Scientist: The target is a DUF3908 family protein from Bacillus: MEEFKNYFGMYNIFNETHFYYSKLESLFDEFIKENEIKLVYSKKPFDPENAEHYFFLESGELVVVKIEGEHNTIEFSDSKIVGKKLEYSGVRKASLTITFENGREIEFNSADCNEAHEVRYVELIKNMYKTV

The starting antibody Fv, numbered sequentially along each chain, is: VH: QVQLVQSGAEVKKPGASVKVSCKASGYTYNDYVIHWVRQAPGQGLEWMGRIVFDDGDTKYAPRLQDRVTMTRDTSTSTVYMELSSLRSEDTAVYYCASPYGETLYWGQGTTVTVSS VL: DVVMTQSPLSLPVTLGQPASISCKSSQSLQDDNGNTFLNWFQQRPGQSPRRLIYQAEFRAPGVPDRFSGSGSGTDFTLKISRVEAEDVGVYYCLQSFNEPFLFGQGTRLEIK

Co-folded model of the target and the binder:
Amino acid sequence: MEEFKNYFGMYNIFNETHFYYSKLESLFDEFIKENEIKLVYSKKPFDPENAEHYFFLESGELVVVKIEGEHNTIEFSDSKIVGKKLEYSGVRKASLTITFENGREIEFNSADCNEAHEVRYVELIKNMYKTV
Amino acid sequence: QVQLVQSGAEVKKPGASVKVSCKASGYTYNDYVIHWVRQAPGQGLEWMGRIVFDDGDTKYAPRLQDRVTMTRDTSTSTVYMELSSLRSEDTAVYYCASPYGETLYWGQGTTVTVSS
Amino acid sequence: DVVMTQSPLSLPVTLGQPASISCKSSQSLQDDNGNTFLNWFQQRPGQSPRRLIYQAEFRAPGVPDRFSGSGSGTDFTLKISRVEAEDVGVYYCLQSFNEPFLFGQGTRLEIK
């Protein structure tokens, strides 16, 4: 949870965890132990209606949490990563496609948040390429 | 879209109490936080405290903690700030504010005037 | 309590020229993970405040890119690259690291 809080702590004002985080934290305590998280990446992290959170675990499993208002989806995958393709240009554009053994592909893009965070997301994507 | 709508202006005498409401809408979860911030005429902003809507948990600025009470009504999605033992220096605009996503939303403000 | 000090308190600026506002805290606003709990707010005459910058450097949604924030630790700066008439108002920094949350005194920006 510390890594998750760090990833989203940047929009917390008034020195309280935004209660969006608190709700997600309780969901994770049941299914994901903090010590098992290798890397966290989020699409639309500031959209409480459409956020998608990708948890790459130390075990090699992938957990995807999708927030759709009051409805939440938690998906576990132990499918092996068999390919990854990184494309980047300048400081504001990057795309990472991860291909899994079961044929699934997931694209991570520097536009996955908003324009204020594109430079930061390029660095997150480069780190994901190196880490997963 | 989150929206915060506050009650109307109040005129009070010293020693009285005032209760300002803030009606919240547009949240997709119920554990949101409402902060209260006031601004005396010609002065800066002062944080007064906050309340968690879900469980009613409160924290107050130490300077005000003996006079301020924050409550909520879950059936109407409304938060209340009550300030007692009013003094002339409590004359101010009172704002509620609440984070949602990357945005901090503000009520329109409620003018409270304390005069003899 | 974390003391927040702004300078200048009054800032007359010619249209189209840059403006710079300083905010200093009596303690570091950075946590062990590198998050910085410094915010900048704008209050136009007769309006509620609005957040311009969070985490010292990130613009809130809808804030024009002529606004930028910088700094770390205890020293922070808000810059406006080219002041426009709509920028008239009072600017506040706010620390959200520890309760009680405390604003700076405000900087009144005026067009001269």
């Amino acid at each position: 949870m510390e890594e998750f809080k760090n990833y989203f702590g940047m929009y917390n004002i008034f020195n309280e965890t935004h209660f969006y985080y608190s709700k997600l934290e309780s969901l994770f305590d049941e299914f994901i132990k903090e010590n098992e998280i290798k890397l966290v990446y989020s699409k639309k992290p500031f959209d409480p209606e459409n956020a998608e959170h990708y948890f790459f675990l130390e075990s090699g499993e992938l957990v995807v949490v999708k927030i759709e208002g009051e409805h939440n989806t938690i998906e576990f995958s132990d499918s092996k990563i068999v390919g990854k393709k990184l494309e980047y240009s300048g400081v504001r554009k990057a795309s990472l496609t991860i291909t899994f053994e079961n044929g699934r592909e997931i694209e991570f893009n520097s536009a996955d948040c908003n324009e204020a965070h594109e430079v930061r997301y390029v660095e997150l994507i480069k780190n994901m390429y190196k880490t997963v | 879209q989150v929206q915060l709508v506050q009650s109307g202006a109040e005129v009070k005498k010293p020693g009285a109490s005032v209760k300002v409401s803030c009606k919240a809408s547009g949240y997709t979860y119920n554990d949101y936080v409402i902060h209260w911030v006031r601004q005396a005429p010609g002065q800066g902003l002062e944080w007064m405290g906050r309340i968690v809507f879900d469980d009613g948990d409160t924290k107050y600025a130490p300077r005000l903690q003996d006079r301020v009470t924050m409550t909520r009504d879950t059936s109407t999605s409304t938060v209340y700030m009550e300030l007692s033992s009013l003094r002339s220096e409590d004359t101010a605009v009172y704002y509620c504010a609440s984070p949602y996503g990357e945005t901090l939303y503000w009520g329109q403000g409620t003018t409270v005037t304390v005069s003899s | 309590d974390v003391v927040m000090t702004q300078s200048p308190l009054s800032l007359p600026v010619t249209l189209g020229q840059p403006a710079s506002i300083s905010c200093k805290s009596s303690q570091s606003l950075q946590d062990d993970n590198g998050n910085t709990f410094l915010n900048w707010f704008q209050q136009r005459p007769g309006q509620s405040p609005r957040r311009l910058i969070y985490q010292a450097e990130f613009r809130a949604p809808g804030v024009p890119d002529r606004f930028s924030g910088s700094g770390s630790g205890t020293d922070f700066t808000l810059k406006i690259s080219r002041v426009e008439a709509e920028d008239v108002g009072v600017y506040y920094c706010l620390q959200s690291f520890n309760e009680p949350f405390l604003f700076g005194q405000g900087t009144r920006l005026e067009i001269k």

Colleague: Every structure and binding outcome here comes from prediction, not measurement.

Scientist: Light Phe58, in CDR-L2, rests against the target's Met10, His117 and Arg120. How does binding shift, if at all, with F58M?

Colleague: Predicted binding shifts sharply downward, and the mutant has no reliable placement on the target. A flexible methionine probably cannot stand in for a flat ring among those side chains.

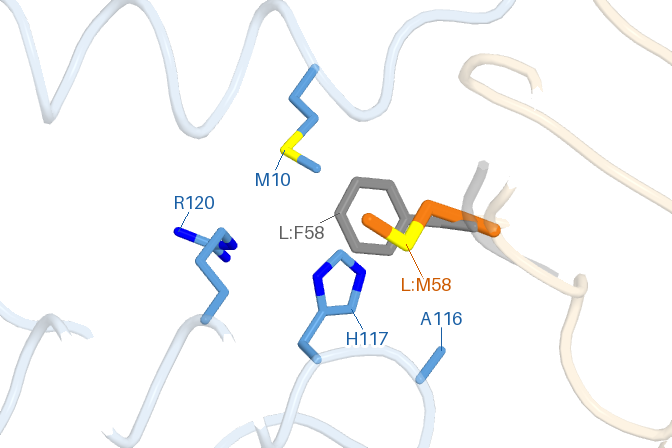
Light F58M beside target Met10, Ala116, His117 and Arg120, with the old side chain gray, the new one orange and target residues blue. Here and below, any dashes link polar atoms that lie close in one sampled model; a bond that most other predictions lack is treated as absent in the text.

Scientist: Take heavy Y32T, heavy E102A and light Y54Q together. Heavy Tyr32 has no steady contact, heavy Glu102 touches target Phe46 and hydrogen-bonds to Asn114 and His117, and light Tyr54 also bonds to that histidine. Enhancing, neutral or detrimental?

Colleague: Strongly detrimental, as modelled. No convincing complex emerges. Losing the bonds around target His117 may be responsible, though the replacements cannot be judged separately.

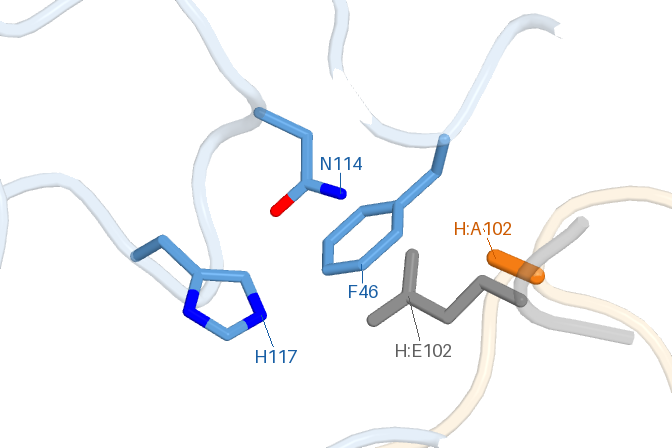
Heavy E102A, overlaid on the earlier design's pose, with target Phe46, Asn114 and His117.

Scientist: Heavy Gly101 grazes target Tyr11 and Phe46, light Gln55 lies against target Met10, and light Phe97 bonds through its backbone to target Asn15. Is the mutant with heavy G101D, light Q55K and light F97V predicted to be the better binder?

Colleague: No, predicted far worse, with no dependable binding position. New charges beside largely nonpolar target residues could be costly, but that is only an inference.

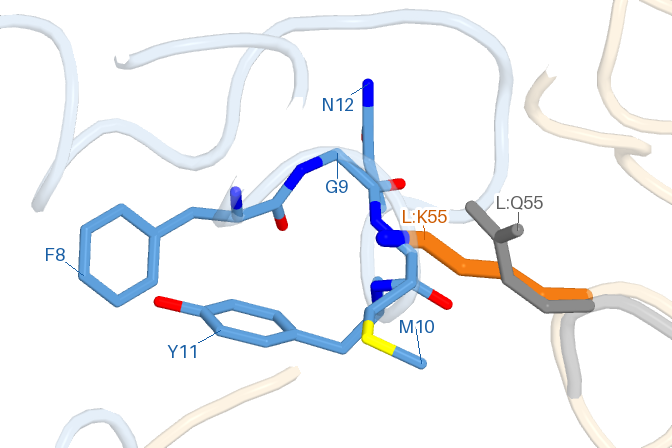
Light Q55K, overlaid on the earlier design's pose, with target Phe8 through Asn12.

Scientist: Now heavy G101L alone, at that CDR-H3 glycine skimming target Tyr11 and Phe46. Weaker or stronger?

Colleague: Stronger in the prediction, so this becomes the current lead. The leucine nestles against target Tyr20, Phe46 and Pro48, probably filling a hydrophobic space that glycine leaves empty. Light Asn35 also gains contact with target Met10, while heavy Tyr100 leaves target Pro48 and heavy Glu102 loses its bond to target His117.

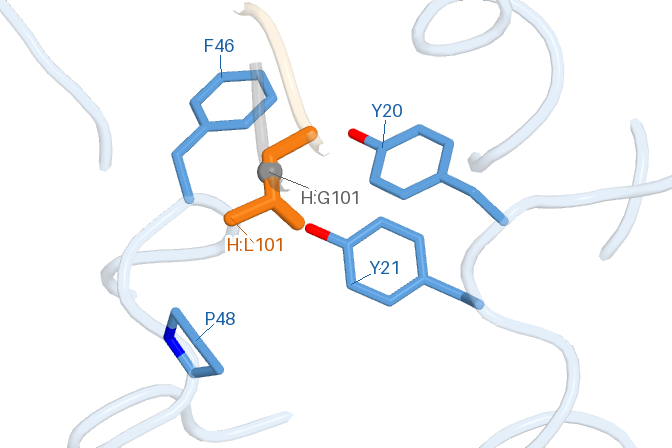
Heavy G101L with target Tyr20, Tyr21, Phe46 and Pro48.

Scientist: Next door, heavy Glu102 still touches target Phe46 and bonds to Asn114. Suppose I say E102I would impair recognition. True?

Colleague: True, recognition is predicted to suffer badly, and the mutant finds no settled pose. Isoleucine might suit the phenylalanine, but its side chain cannot hydrogen-bond, which suggests this spot needs a polar tip.

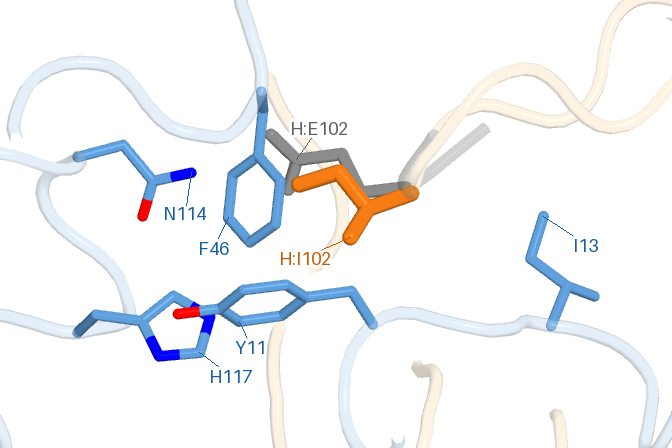
Heavy E102I with target Tyr11, Ile13, Phe46, Asn114 and His117.

Scientist: In the current lead, heavy Pro99 contacts target Ile13, light Asn33 touches and bonds to target Asn6, and light Phe101 meets target Phe14. Which way, if any, does binding move with heavy P99N, light N33Y and light F101L?

Colleague: Computed binding moves far upward, and all three join heavy Leu101 in the current lead. Heavy Asn99 lies against target Phe14 and hydrogen-bonds to Glu16. Light Tyr33, in CDR-L1, spreads over the target's helical Glu2, Lys5 and Asn6, and light Leu101 keeps the contact with Phe14.

Heavy Asp31 also gains a bond to the backbone of target Phe19, although heavy Arg50 loses its salt bridge to target Glu16. The new bonds and the broad tyrosine ring plausibly help, but no single replacement can take the credit.

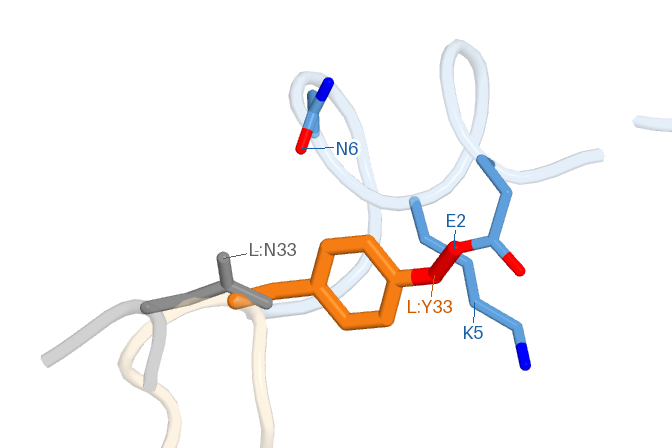
Light N33Y with target Glu2, Lys5 and Asn6.

Scientist: Heavy N99L replaces that CDR-H3 asparagine, the partner of target Phe14 and Glu16. Would you class it as enhancing, neutral or detrimental?

Colleague: Detrimental to predicted affinity, by a wide margin. Leucine contacts target Ile13 and Phe14, but the Glu16 bond is gone, as is the bond from heavy Asp31 to target Phe19. Nonpolar contact apparently does not repay those losses.

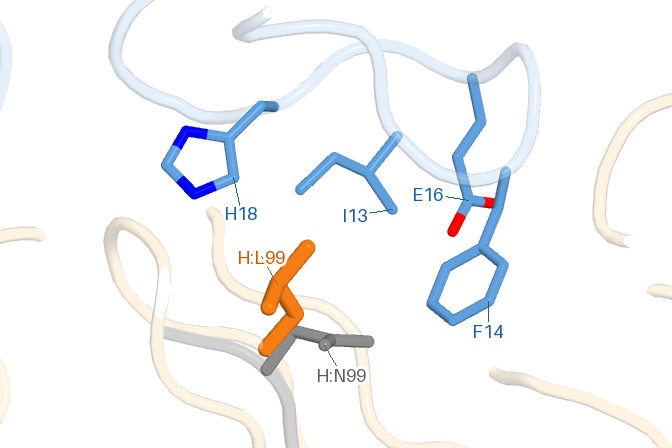
Heavy N99L with target Ile13, Phe14, Glu16 and His18.

Scientist: With the same asparagine against target Phe14 and Glu16, does heavy N99K give a better predicted binder?

Colleague: No, a much worse one, lacking a trustworthy pose. Lysine could pair with glutamate in principle, but it may be too long, or its charge too enclosed. Together with leucine, it points to a need for something compact and polar.

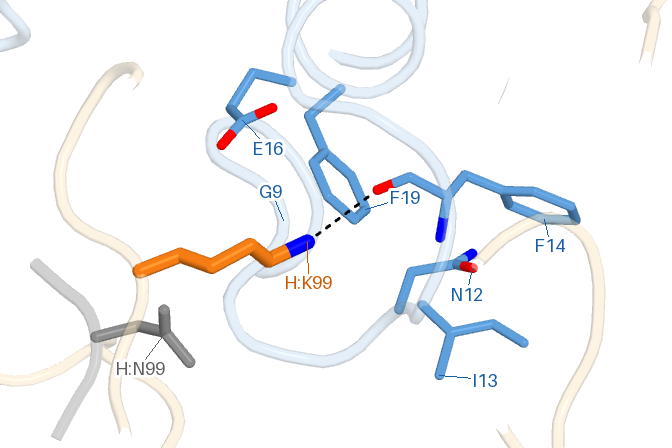
Heavy N99K with target Ile13, Phe14, Glu16 and Phe19.

Scientist: Heavy Glu102 now touches target Ile13 and Phe46 and bonds to Asn114. Is the binder weaker or stronger with E102D?

Colleague: Weaker, as computed. Aspartate keeps the Phe46 contact and the Asn114 bond but no longer reaches Ile13. Light Asn35 and Ser96 also lose bonds to the target's backbone. Keeping the acid seems to soften the loss compared with isoleucine, while glutamate's length probably gives the better fit.

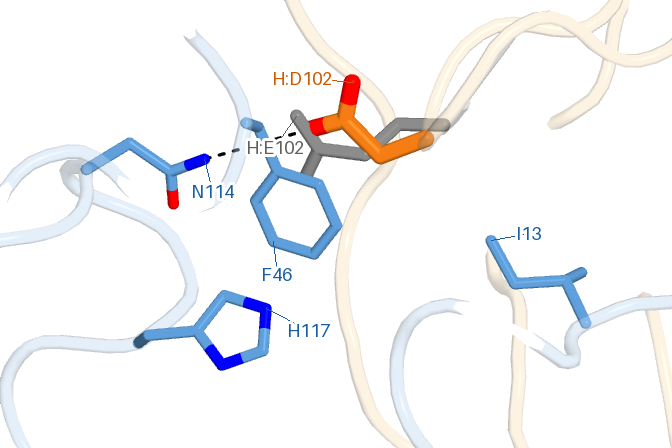
Heavy E102D with target Ile13, Phe46, Asn114 and His117.

Scientist: Light Tyr33 covers target Glu2, Lys5 and Asn6. Light Gln55 bonds to the backbone of target Met10 and touches Ile13, and light Arg59 sits near the like-charged target Arg92. True or false: light Y33I, Q55A and R59S together would impair recognition?

Colleague: True, and the expected impairment is large. Light Ile33 reaches only target Lys5, light Ala55 has no stable contact, and light Ser59 just brushes target Ala116. Heavy Asn99 loses its bond to target Glu16 too. Any relief from charge repulsion appears to be outweighed.

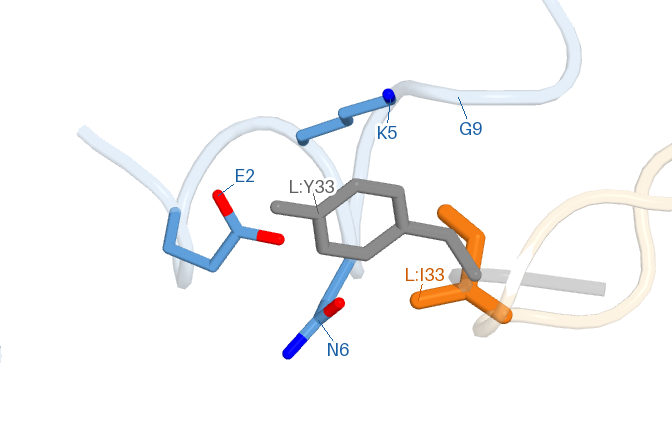
Light Y33I with target Glu2, Lys5, Asn6 and Gly9.

Scientist: Consider heavy E102S with light F37Q and N39M. The glutamate meets target Ile13, Phe46 and Asn114, light Phe37 lies along target Ile13, Phe14 and Asn15, and light Asn39 touches that Phe14. Does binding shift?

Colleague: It shifts steeply downward in the prediction, leaving the bound arrangement uncertain. A shorter side chain and a missing ring may strip support from the target loop around Ile13, though the individual effects are unknown.

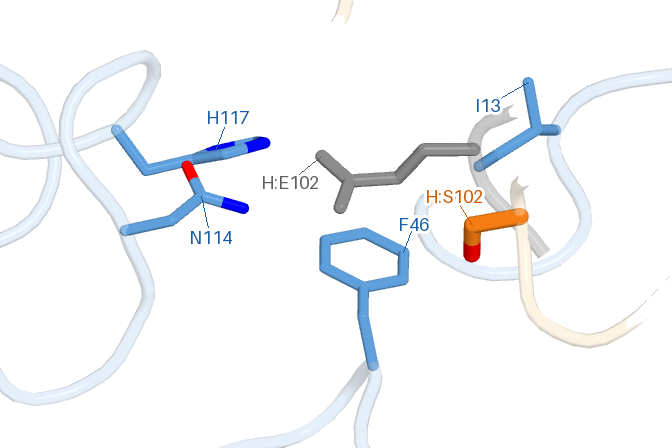
Heavy E102S, overlaid on the earlier design's pose, with target Ile13, Phe46, Asn114 and His117.

Scientist: How would you classify light F37Y alone, on the CDR-L1 ring that covers target Ile13, Phe14 and Asn15?

Colleague: Detrimental to modelled affinity. Tyrosine touches the same target residues, so the contacts do not explain the decline.

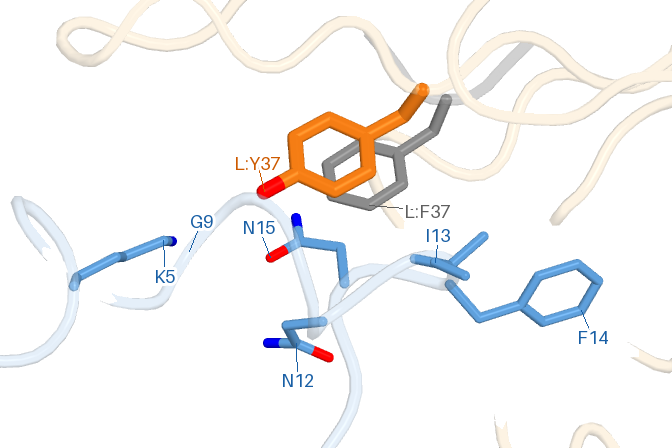
Light F37Y with target Asn12, Ile13, Phe14 and Asn15.

Scientist: Light Asn35 touches target Met10 and bonds to its backbone. Light Ser96 does the same with target Phe14, which light Asn39 also contacts. Is the mutant with light N35D, N39H and S96Y predicted to bind better?

Colleague: No, predicted much worse, and it cannot be placed with confidence. The larger rings may crowd target Phe14, and aspartate lacks asparagine's hydrogen-bond donor. Either could contribute.

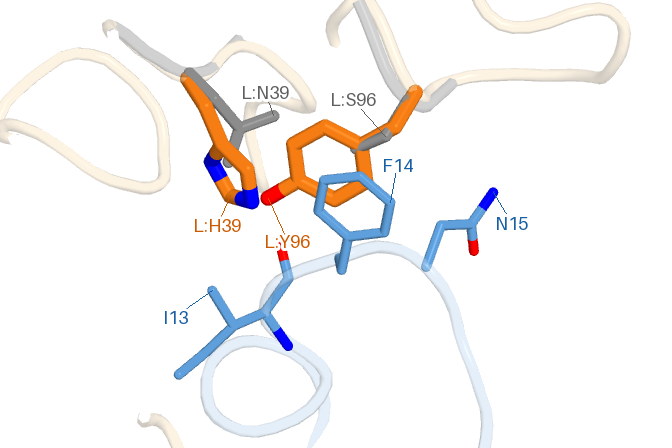
Light S96Y and N39H, overlaid on the earlier design's pose, with target Ile13, Phe14 and Asn15.

Scientist: In CDR-H1, heavy Tyr29 leans on target Phe19, while heavy Asp31 touches target His18 and Phe19 and bonds to the latter's backbone. Light Asn39 borders target Phe14. Weaker or stronger with heavy Y29H, heavy D31L and light N39Y?

Colleague: Far weaker by prediction, with no well-defined complex. Leucine cannot make the aspartate's bond, and tyrosine might overfill the space beside target Phe14. Light Asn39 never changes alone, so its role remains unproven.

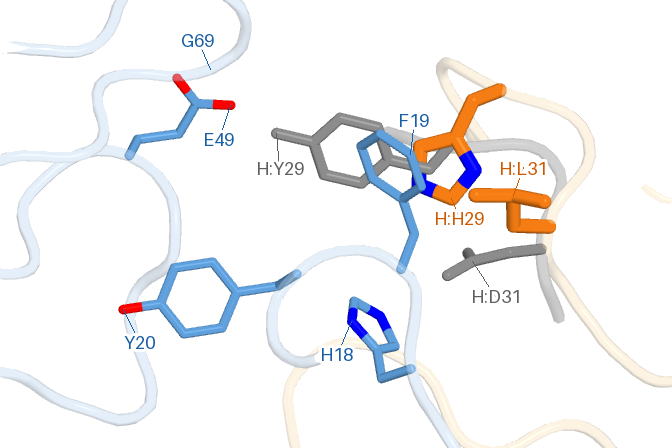
Heavy Y29H and D31L, overlaid on the earlier design's pose, with target His18, Phe19, Tyr20, Glu49 and Gly69.

Scientist: Which design comes out best overall?

Colleague: The current lead, carrying heavy P99N and G101L with light N33Y and F101L. It is predicted to bind far better than the start, with a confidently modelled interface. Its sequence is: VH: QVQLVQSGAEVKKPGASVKVSCKASGYTYNDYVIHWVRQAPGQGLEWMGRIVFDDGDTKYAPRLQDRVTMTRDTSTSTVYMELSSLRSEDTAVYYCASNYLETLYWGQGTTVTVSS VL: DVVMTQSPLSLPVTLGQPASISCKSSQSLQDDYGNTFLNWFQQRPGQSPRRLIYQAEFRAPGVPDRFSGSGSGTDFTLKISRVEAEDVGVYYCLQSFNEPLLFGQGTRLEIK

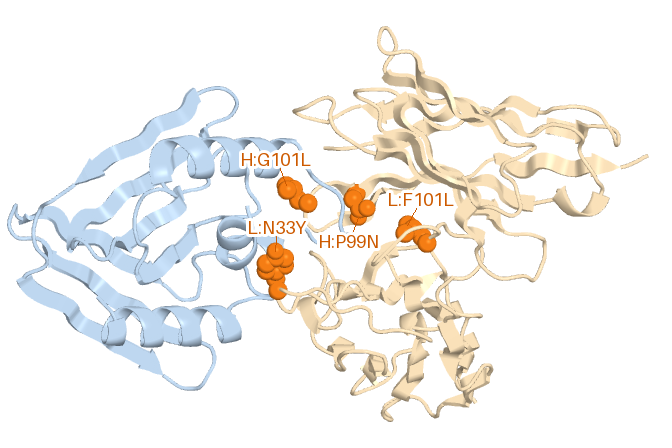
The whole final complex, with the target pale blue, the binder pale orange and side chains that differ from the start as orange spheres.

Scientist: So what does this target want from a binder?

Colleague: The predictions favor a close fit around the target loop from Ile13 to Glu16, with support on its flanks. In CDR-H3, that means a compact hydrogen-bonding asparagine at heavy 99 for target Glu16, a hydrophobic leucine at heavy 101 for target Phe46 and Pro48, and a glutamate at heavy 102, long enough to touch target Ile13 while bonding to Asn114.

They also favor phenylalanine at light 37 against that loop, and at light 58 against target Met10, His117 and Arg120. The evidence for light Tyr33 and Leu101, and for keeping the hydrogen bonds of heavy Asp31 and light Asn35, Tyr54, Gln55 and Ser96, comes only from combined replacements.

They argue against leucine or lysine at heavy 99, a shorter or nonpolar side chain at heavy 102, an added hydroxyl at light 37 and loss of the ring at light 58. More tentatively, they disfavor extra bulk at light 39 and 96, where target Phe14 sits.